Designing a minibinder against a DnaB-like N-terminal domain

How do you cover a protein surface on which oil and charge lie side by side? At this site, phenylalanines, prolines and a methionine sat among acidic and basic side chains, on helices and their neighboring loops. Burying nonpolar groups generally helps two proteins associate, but a charged group that loses its water needs a partner in return. A binder had to manage both within a small area.

The target was a DNA helicase DnaB-like N-terminal domain-containing protein from Corynebacterium, and the binder was a 73-residue miniprotein. All structures and effects on binding described here were computed, and none was tested by experiment.

The target sequence was: MPSITTFNARHVLAALMAAPHDFSSSAVKRLQANDFPNWIHQTIFKALEETLNSSTSEGGALLVQVHAHLLETGHLKDTDNGLRAELAELANIKGQPEMFASLSKILISARWRNEAKDYAERILQHIDSSETDLIAALAGLETVRQHYVRAYPFHPAASHLTPPVALPKQSTETRKEGQVGA

The starting binder was: MAAMLKEFNFESKEDLAARVNFYEFKYMYEKMGLKRDLSALYAQFKAEHADEGYDEQESVYYFVLYVFELEDA

Modelled complex:
Amino acid sequence: MPSITTFNARHVLAALMAAPHDFSSSAVKRLQANDFPNWIHQTIFKALEETLNSSTSEGGALLVQVHAHLLETGHLKDTDNGLRAELAELANIKGQPEMFASLSKILISARWRNEAKDYAERILQHIDSSETDLIAALAGLETVRQHYVRAYPFHPAASHLTPPVALPKQSTETRKEGQVGA
Amino acid sequence: MAAMLKEFNFESKEDLAARVNFYEFKYMYEKMGLKRDLSALYAQFKAEHADEGYDEQESVYYFVLYVFELEDA
Repeated sequence: MPSITTFNARHVLAALMAAPHDFSSSAVKRLQANDFPNWIHQTIFKALEETLNSSTSEGGALLVQVHAHLLETGHLKDTDNGLRAELAELANIKGQPEMFASLSKILISARWRNEAKDYAERILQHIDSSETDLIAALAGLETVRQHYVRAYPFHPAASHLTPPVALPKQSTETRKEGQVGA
Repeated sequence: MAAMLKEFNFESKEDLAARVNFYEFKYMYEKMGLKRDLSALYAQFKAEHADEGYDEQESVYYFVLYVFELEDA
């Protein structure tokens, strides 16, 4: 996994820890643990998710509770697995809640591309296999499509492939690319 | 508002509106120094559009677009 993806994942977690509780408890619902590129960040995200559901803590108090949760669930007994080091690094980062949505967009887009890559590799691996094995591999396309929908909400192709989102009548807008704010 | 899209690296207002919850948008809006009371405005927006049957994500999506229109006027 590229170190840039690890850097972005770290900053997503830091943003959630720095944000007000109402922000973070709602925002975590748009991410999945497997959107994070490595098991350390996936594990921290799961603990953060649980802590936000059970507490209204924020900032440093939230990080302490995430640490306590990881200790209580046994994740910290191997002191060489990197979790303690990453928790320490998160404590030293100034999180920027205003960057959460754009950083999470990067994680979700990378997740979709990785799922597409994994699918393509499975197809190539099974192209000369039995018909049964190849058909089973082709079923993985649905997973790729589901992650595309997550990466591109409200895209016309995504709307066709998922239950439609009800849109208001557009008679009040003169153009799709609005001049709002510009 | 165009500055918000540039500052936070979004391609369009629709791109931003599809990717935020209310609290994220409020945080970003206030970070830009903008002054409207979005909590009160959102409550009013939801009441005015209750008949549309929007789920939470749709409600936020159209609210964000509405705020862009207000700030452009």

In the starting model, the binder's third helix lay across a patch that included the target's Phe23, Pro97, Glu98 and Phe100. Its second helix and the following loop met the target's Lys105, Arg30 and the stretch around Pro153. Each variant was made from the running best, initially this starting design, and compared with it.

The first variant carried E58L, in the binder's fifth helix, and ranked about level with the start. Glu58 had rested against the target's Val165, whereas the leucine lay on Phe154 in a shifted pose. The binder's Gln57 also reached Phe154, but its Phe8 left the target's Met99 and its Ala18 left Pro153. Leucine suits an aromatic neighbor, so gains and losses may have canceled. The swap was not kept.

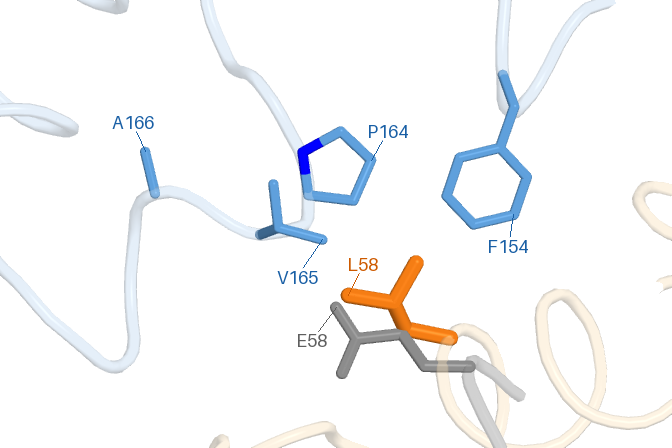
E58L beside the target's Phe154 and Val165, with the old side chain in gray, the new one in orange and target residues in blue. Dashes in these pictures mark polar contacts in a single prediction; the discussion ignores those that don't recur across predictions.

R19L, in the loop after the binder's second helix, left the ranking essentially unchanged. Arg19 had made a backbone hydrogen bond with the target's Arg30, donated a hydrogen bond to the backbone of Ala151, and leaned on Lys105 despite their shared positive charge. Leucine removed the like charge and kept the Arg30 bond and Lys105 packing, but lost the bond to Ala151. The salt bridge from the binder's Asp15 to Lys105 also went, along with some packing elsewhere. Any relief from repulsion was apparently offset, and the start remained the running best.

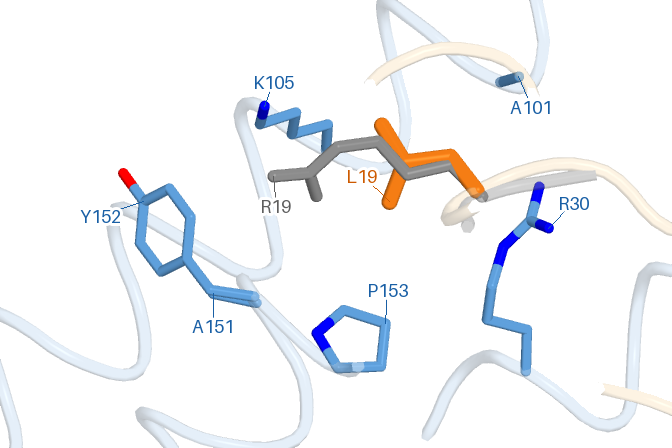
R19L with the target's Arg30, Lys105 and Ala151.

With Y23F, in the third helix, the calculation again showed no real preference. Both rings lay against the target's Asp22 and Phe23, although the pose moved and the binder's Ala18 lost touch with Phe154. The tyrosine hydroxyl therefore seemed to contribute little. This swap was set aside too.

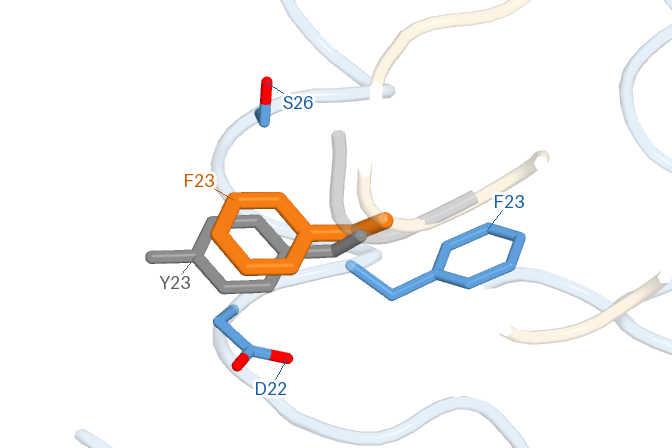
Y23F with the target's Asp22, Phe23 and Ser26.

The pair K13E and E69D, in the second and fifth helices, performed much like the running best in silico. Neither position touched the target steadily before or after. In the shifted pose, the binder's Tyr61 and Tyr62 met the target's Pro156, while its Ala18 and Tyr61 left Phe154. Even a charge reversal seemed tolerable away from the interface, but neither swap was retained.

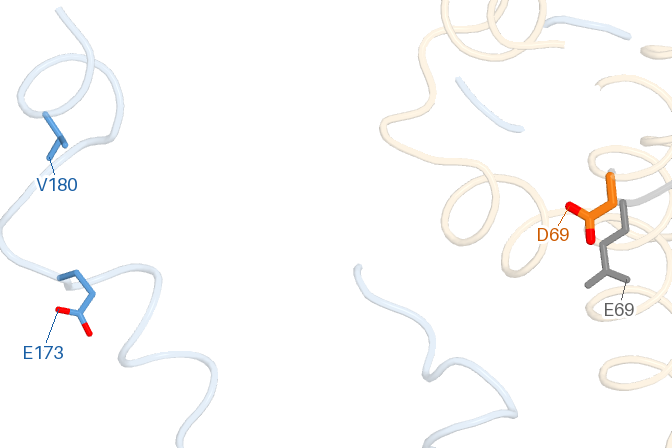
E69D with the target's Glu173 and Val180.

Combining Y27L with Y62S gave a variant that ranked lower. Tyr27, in the binder's third helix, had nestled among the target's Pro20, Phe23, Pro97 and Glu98, and Tyr62, in the fifth, had touched Pro168. The variant could not be placed reliably on the target, so its new contacts were unknown. Losing a broad ring among prolines and a phenylalanine was a plausible cause, though the two swaps could not be separated.

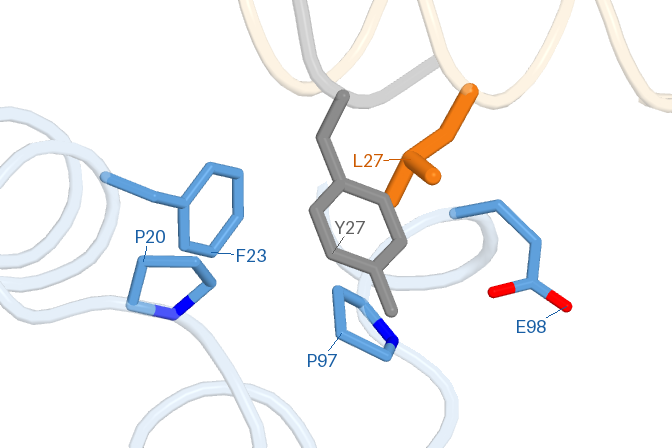
Y27L with the target's Pro20, Phe23, Pro97 and Glu98.

Y27E on its own was strongly disfavored by the calculation. Here too, no dependable bound arrangement emerged. Glutamate would have replaced the ring with a negative charge among largely nonpolar neighbors, next to the target's own Glu98. Lost packing, the cost of shedding water and repulsion could all have contributed. Unlike the previous pair, this variant tied the loss to position 27 alone.

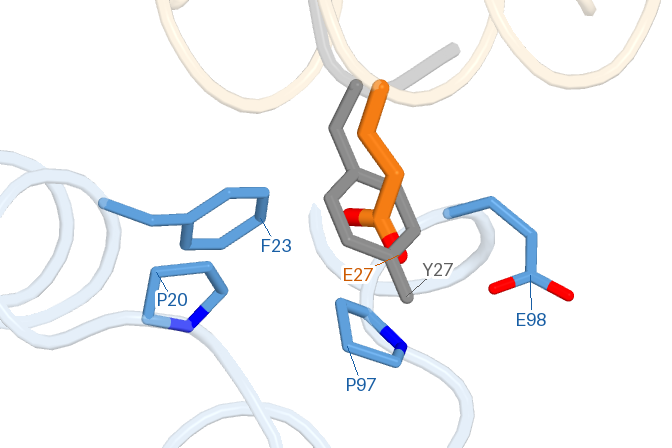
Y27E laid onto the earlier design's pose, with the target's Pro20, Phe23, Pro97 and Glu98.

A variant with A18V and M28E was far less likely to bind, by the model. Ala18, in the binder's second helix, had fitted against the target's Pro153 and Phe154, while Met28, in the third, had lain along Glu98. The model found no convincing placement for the variant. Valine might have crowded a close contact, and glutamate might have been repelled by Glu98, but the pair left the blame undivided.

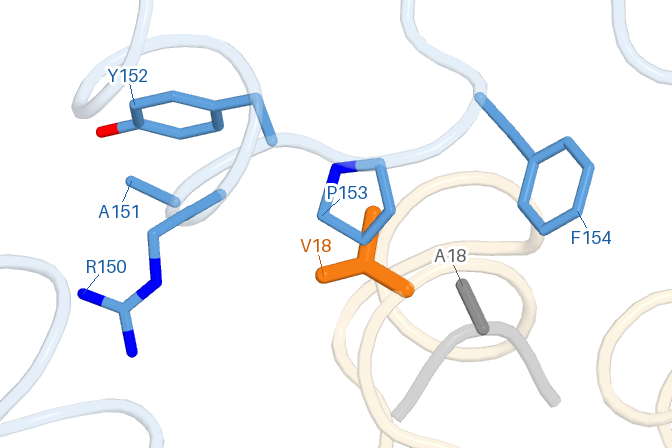
A18V laid onto the earlier design's pose, with the target's stretch from Arg150 to Phe154.

The single swap M28Q underperformed in silico. Glutamine is neutral and about as long as methionine, yet the packing on the target's Glu98 gave way to an uncertain pose. Charge repulsion could not explain this loss. More likely, the position benefited from a nonpolar side chain, since even a glutamate on the target offers a short hydrocarbon stem to pack against. The starting design still stood.

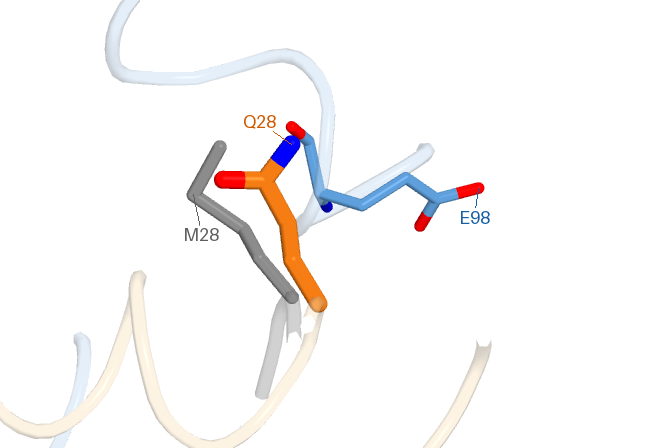
M28Q laid onto the earlier design's pose, with the target's Glu98.

Together, F8Y and D15E were computed to be favorable. Tyr8, in the binder's first helix, kept the phenylalanine's contacts with the target's Glu98 and Met99. Glu15, in the second helix, preserved the salt bridge to Lys105 and, being one carbon longer than aspartate, also reached Phe154. As the pose adjusted, the binder's Asn9 gained a backbone hydrogen bond with Lys105, and its Tyr61 left Phe154. Both swaps preserved the existing chemistry while extending the side chain, though neither could be credited alone. They were carried forward as the new running best.

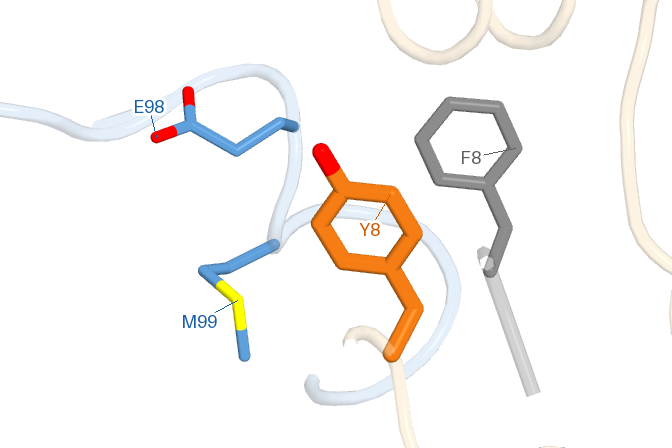
F8Y with the target's Glu98 and Met99.

E24F, in the third helix, ranked far below that design. The binder's Glu24 had done double duty, packing against the target's Phe23 and Phe100 while forming a salt bridge with Arg30. Another ring might look attractive beside those phenylalanines, but the variant had no trustworthy pose. Presumably it deprived Arg30 of its charged partner, and it may also have been too bulky.

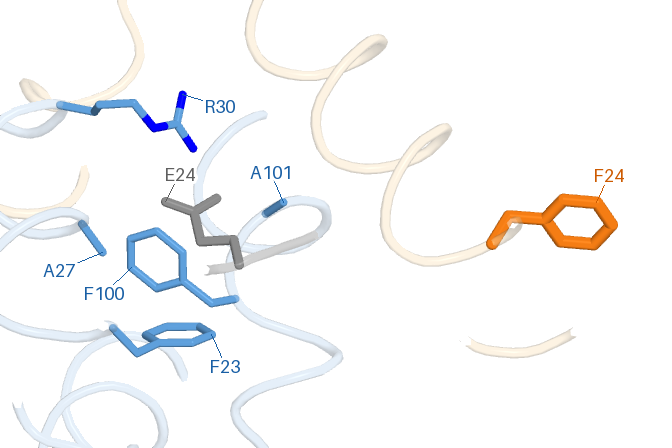
E24F laid onto the earlier design's pose, with the target's Phe23, Arg30 and Phe100.

The calculation heavily disfavored the combination of F10I and Y27A. Phe10, in the loop after the binder's first helix, had covered the target's Ala101 and Ser102, and Tyr27 had occupied the patch around Phe23 and Pro97. With both rings gone, the binder's position became unclear. Alanine could hardly fill the tyrosine's space, which fitted the earlier results at position 27, but the isoleucine's share of the loss was unknown.

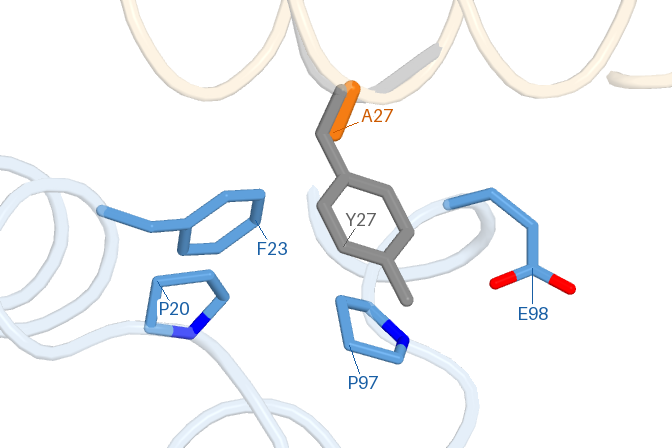
Y27A laid onto the earlier design's pose, with the target's Pro20, Phe23, Pro97 and Glu98.

E24Q was computed to be unfavorable. Glutamine still packed on the target's Phe23 and Phe100, but the salt bridge to Arg30 disappeared. A new backbone hydrogen bond between the binder's Val20 and Arg30 did not make up the difference. Because the shape barely changed, this comparison pointed to the charge itself as valuable. It also fitted the larger loss with phenylalanine, which altered both charge and shape.

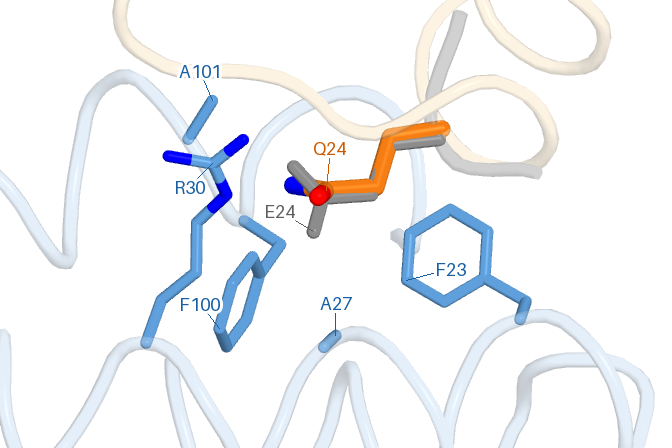
E24Q with the target's Phe23, Arg30 and Phe100.

A similar swap in the second helix, E15Q, also ranked lower than the running best. Glu15 had paired with the target's Lys105 and touched Phe154, whereas glutamine only grazed the lysine. The binder's Arg19 was no longer close to Lys105 in the shifted pose, yet the variant still lost ground. Aspartate and glutamate had both formed the salt bridge, suggesting that this position needed an acid.

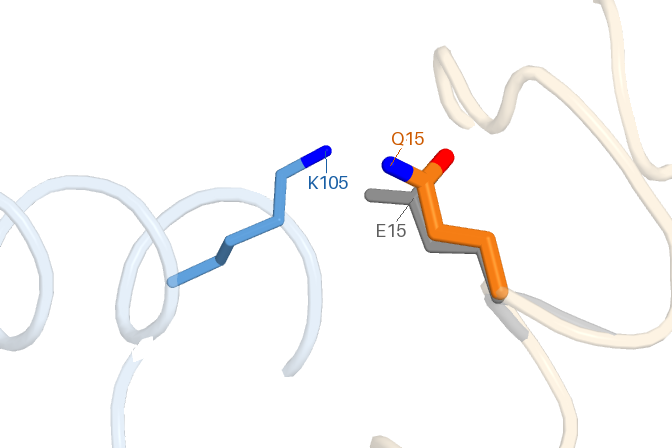
E15Q beside the target's Lys105, with the old binder laid onto the new pose.

A18F made the binder less likely to bind, according to the model. In the running best, Ala18 touched only the target's Pro153, while phenylalanine reached both Pro153 and Phe154. The added contact thus did not explain the outcome. Perhaps the large ring forced a less comfortable fit, as the pose did shift. Alanine stayed.

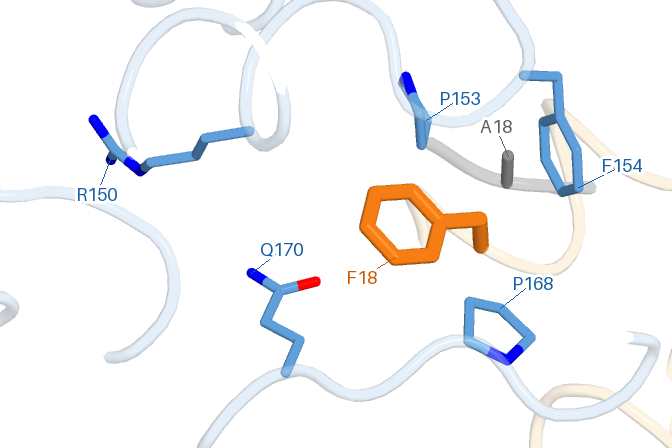
A18F with the target's Arg150, Pro153 and Phe154.

F10T underperformed by a wide margin in silico. Where the binder's phenylalanine had lain over the target's Ala101 and Ser102, threonine made no lasting contact, and the backbone hydrogen bond from the binder's Asn9 to Lys105 vanished. Small target side chains can let a ring settle close to a helix, and a short polar residue probably could not span the gap. This variant showed that position 10 mattered in its own right.

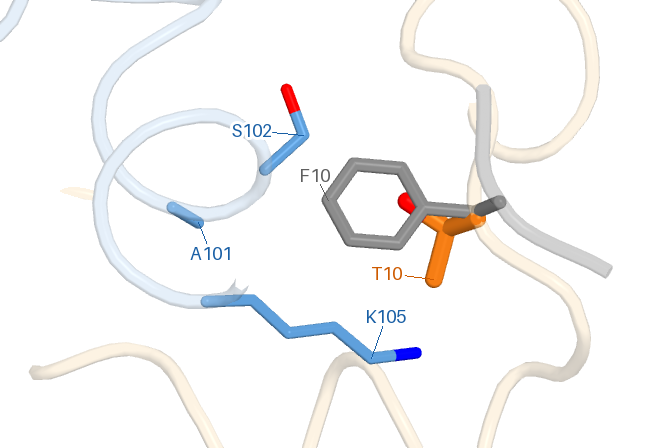
F10T with the target's Ala101, Ser102 and Lys105.

Y23I ranked higher than the running best. Isoleucine met the same target residues as tyrosine, Asp22 and Phe23, in a shifted pose, so the contacts offered no clear explanation. Since phenylalanine had earlier made no difference, simply removing the hydroxyl seemed an unlikely reason. A compact, branched side chain may have fitted better than either ring. The swap joined F8Y and D15E in the running best.

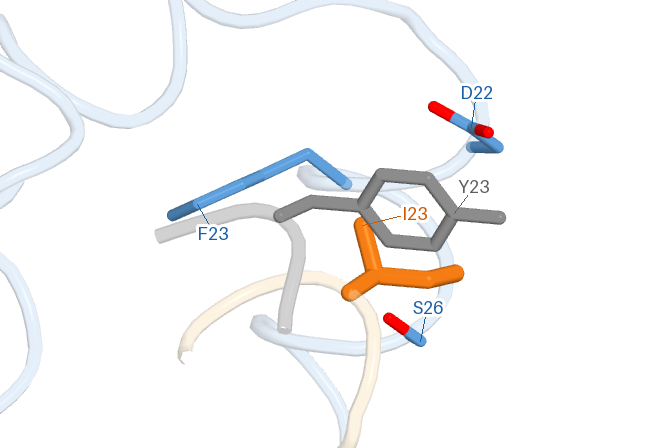
Y23I with the target's Asp22, Phe23 and Ser26.

On that background, R19H was favored by the calculation. Histidine retained the backbone hydrogen bond with the target's Arg30, the packing on Lys105 and the hydrogen bond to the backbone of Ala151. Being mostly neutral at physiological pH, it also removed the like charge beside Lys105. Leucine had removed that charge too, but sacrificed the Ala151 bond, which may explain why only histidine helped. Elsewhere, the binder's Tyr8 gained a backbone hydrogen bond with Ser102, its Glu15 packed against Lys105 and its Glu24 reached Ala27, while its Asn9 lost the bond to Lys105. The swap was kept.

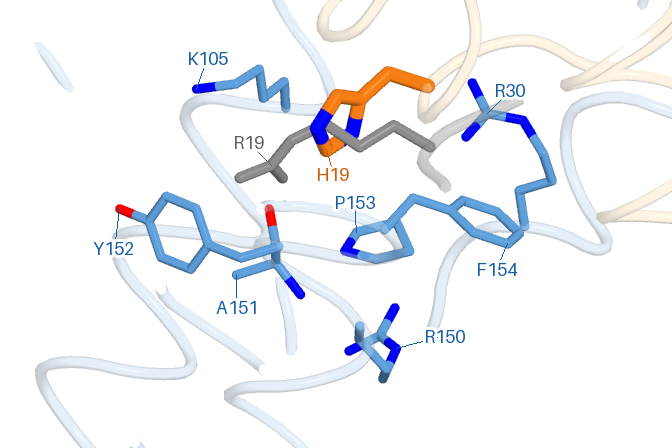
R19H with the target's Arg30, Lys105 and Ala151.

The best design overall therefore carried F8Y, D15E, R19H and Y23I. It ranked far higher than the start, and its interface was predicted with confidence.

Its sequence was: MAAMLKEYNFESKEELAAHVNFIEFKYMYEKMGLKRDLSALYAQFKAEHADEGYDEQESVYYFVLYVFELEDA

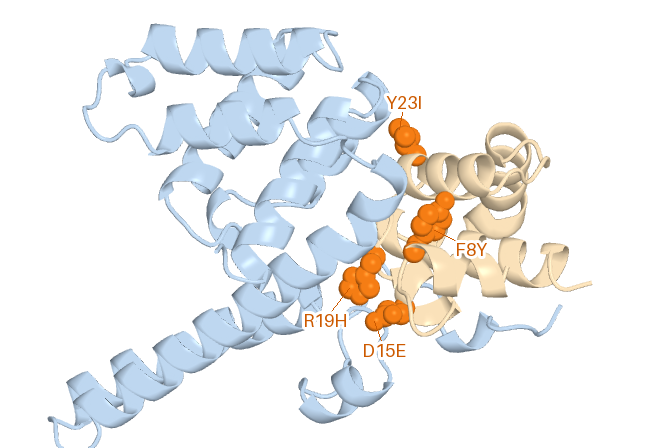
The final complex, with the target in pale blue, the binder in pale orange and the side chains that differ from the start as orange spheres.

So what did this target want from a binder? The predictions favored aromatic rings at binder position 27, among the target's Pro20, Phe23 and Pro97, and at position 10, over Ala101 and Ser102. They favored acids at binder positions 24 and 15, facing the target's Arg30 and Lys105, and an uncharged hydrogen-bond donor at 19, within reach of the Ala151 backbone. Around that core, the preferred binder residues were a compact hydrophobe at 23, methionine at 28 and a small alanine at 18, with tyrosine at 8 supported only in combination with glutamate at 15. The calculations argued against shrinking the rings at 10 and 27, neutralizing either acid, putting polar side chains at 28 against the target's Glu98, or adding bulk at 18 merely to touch more surface.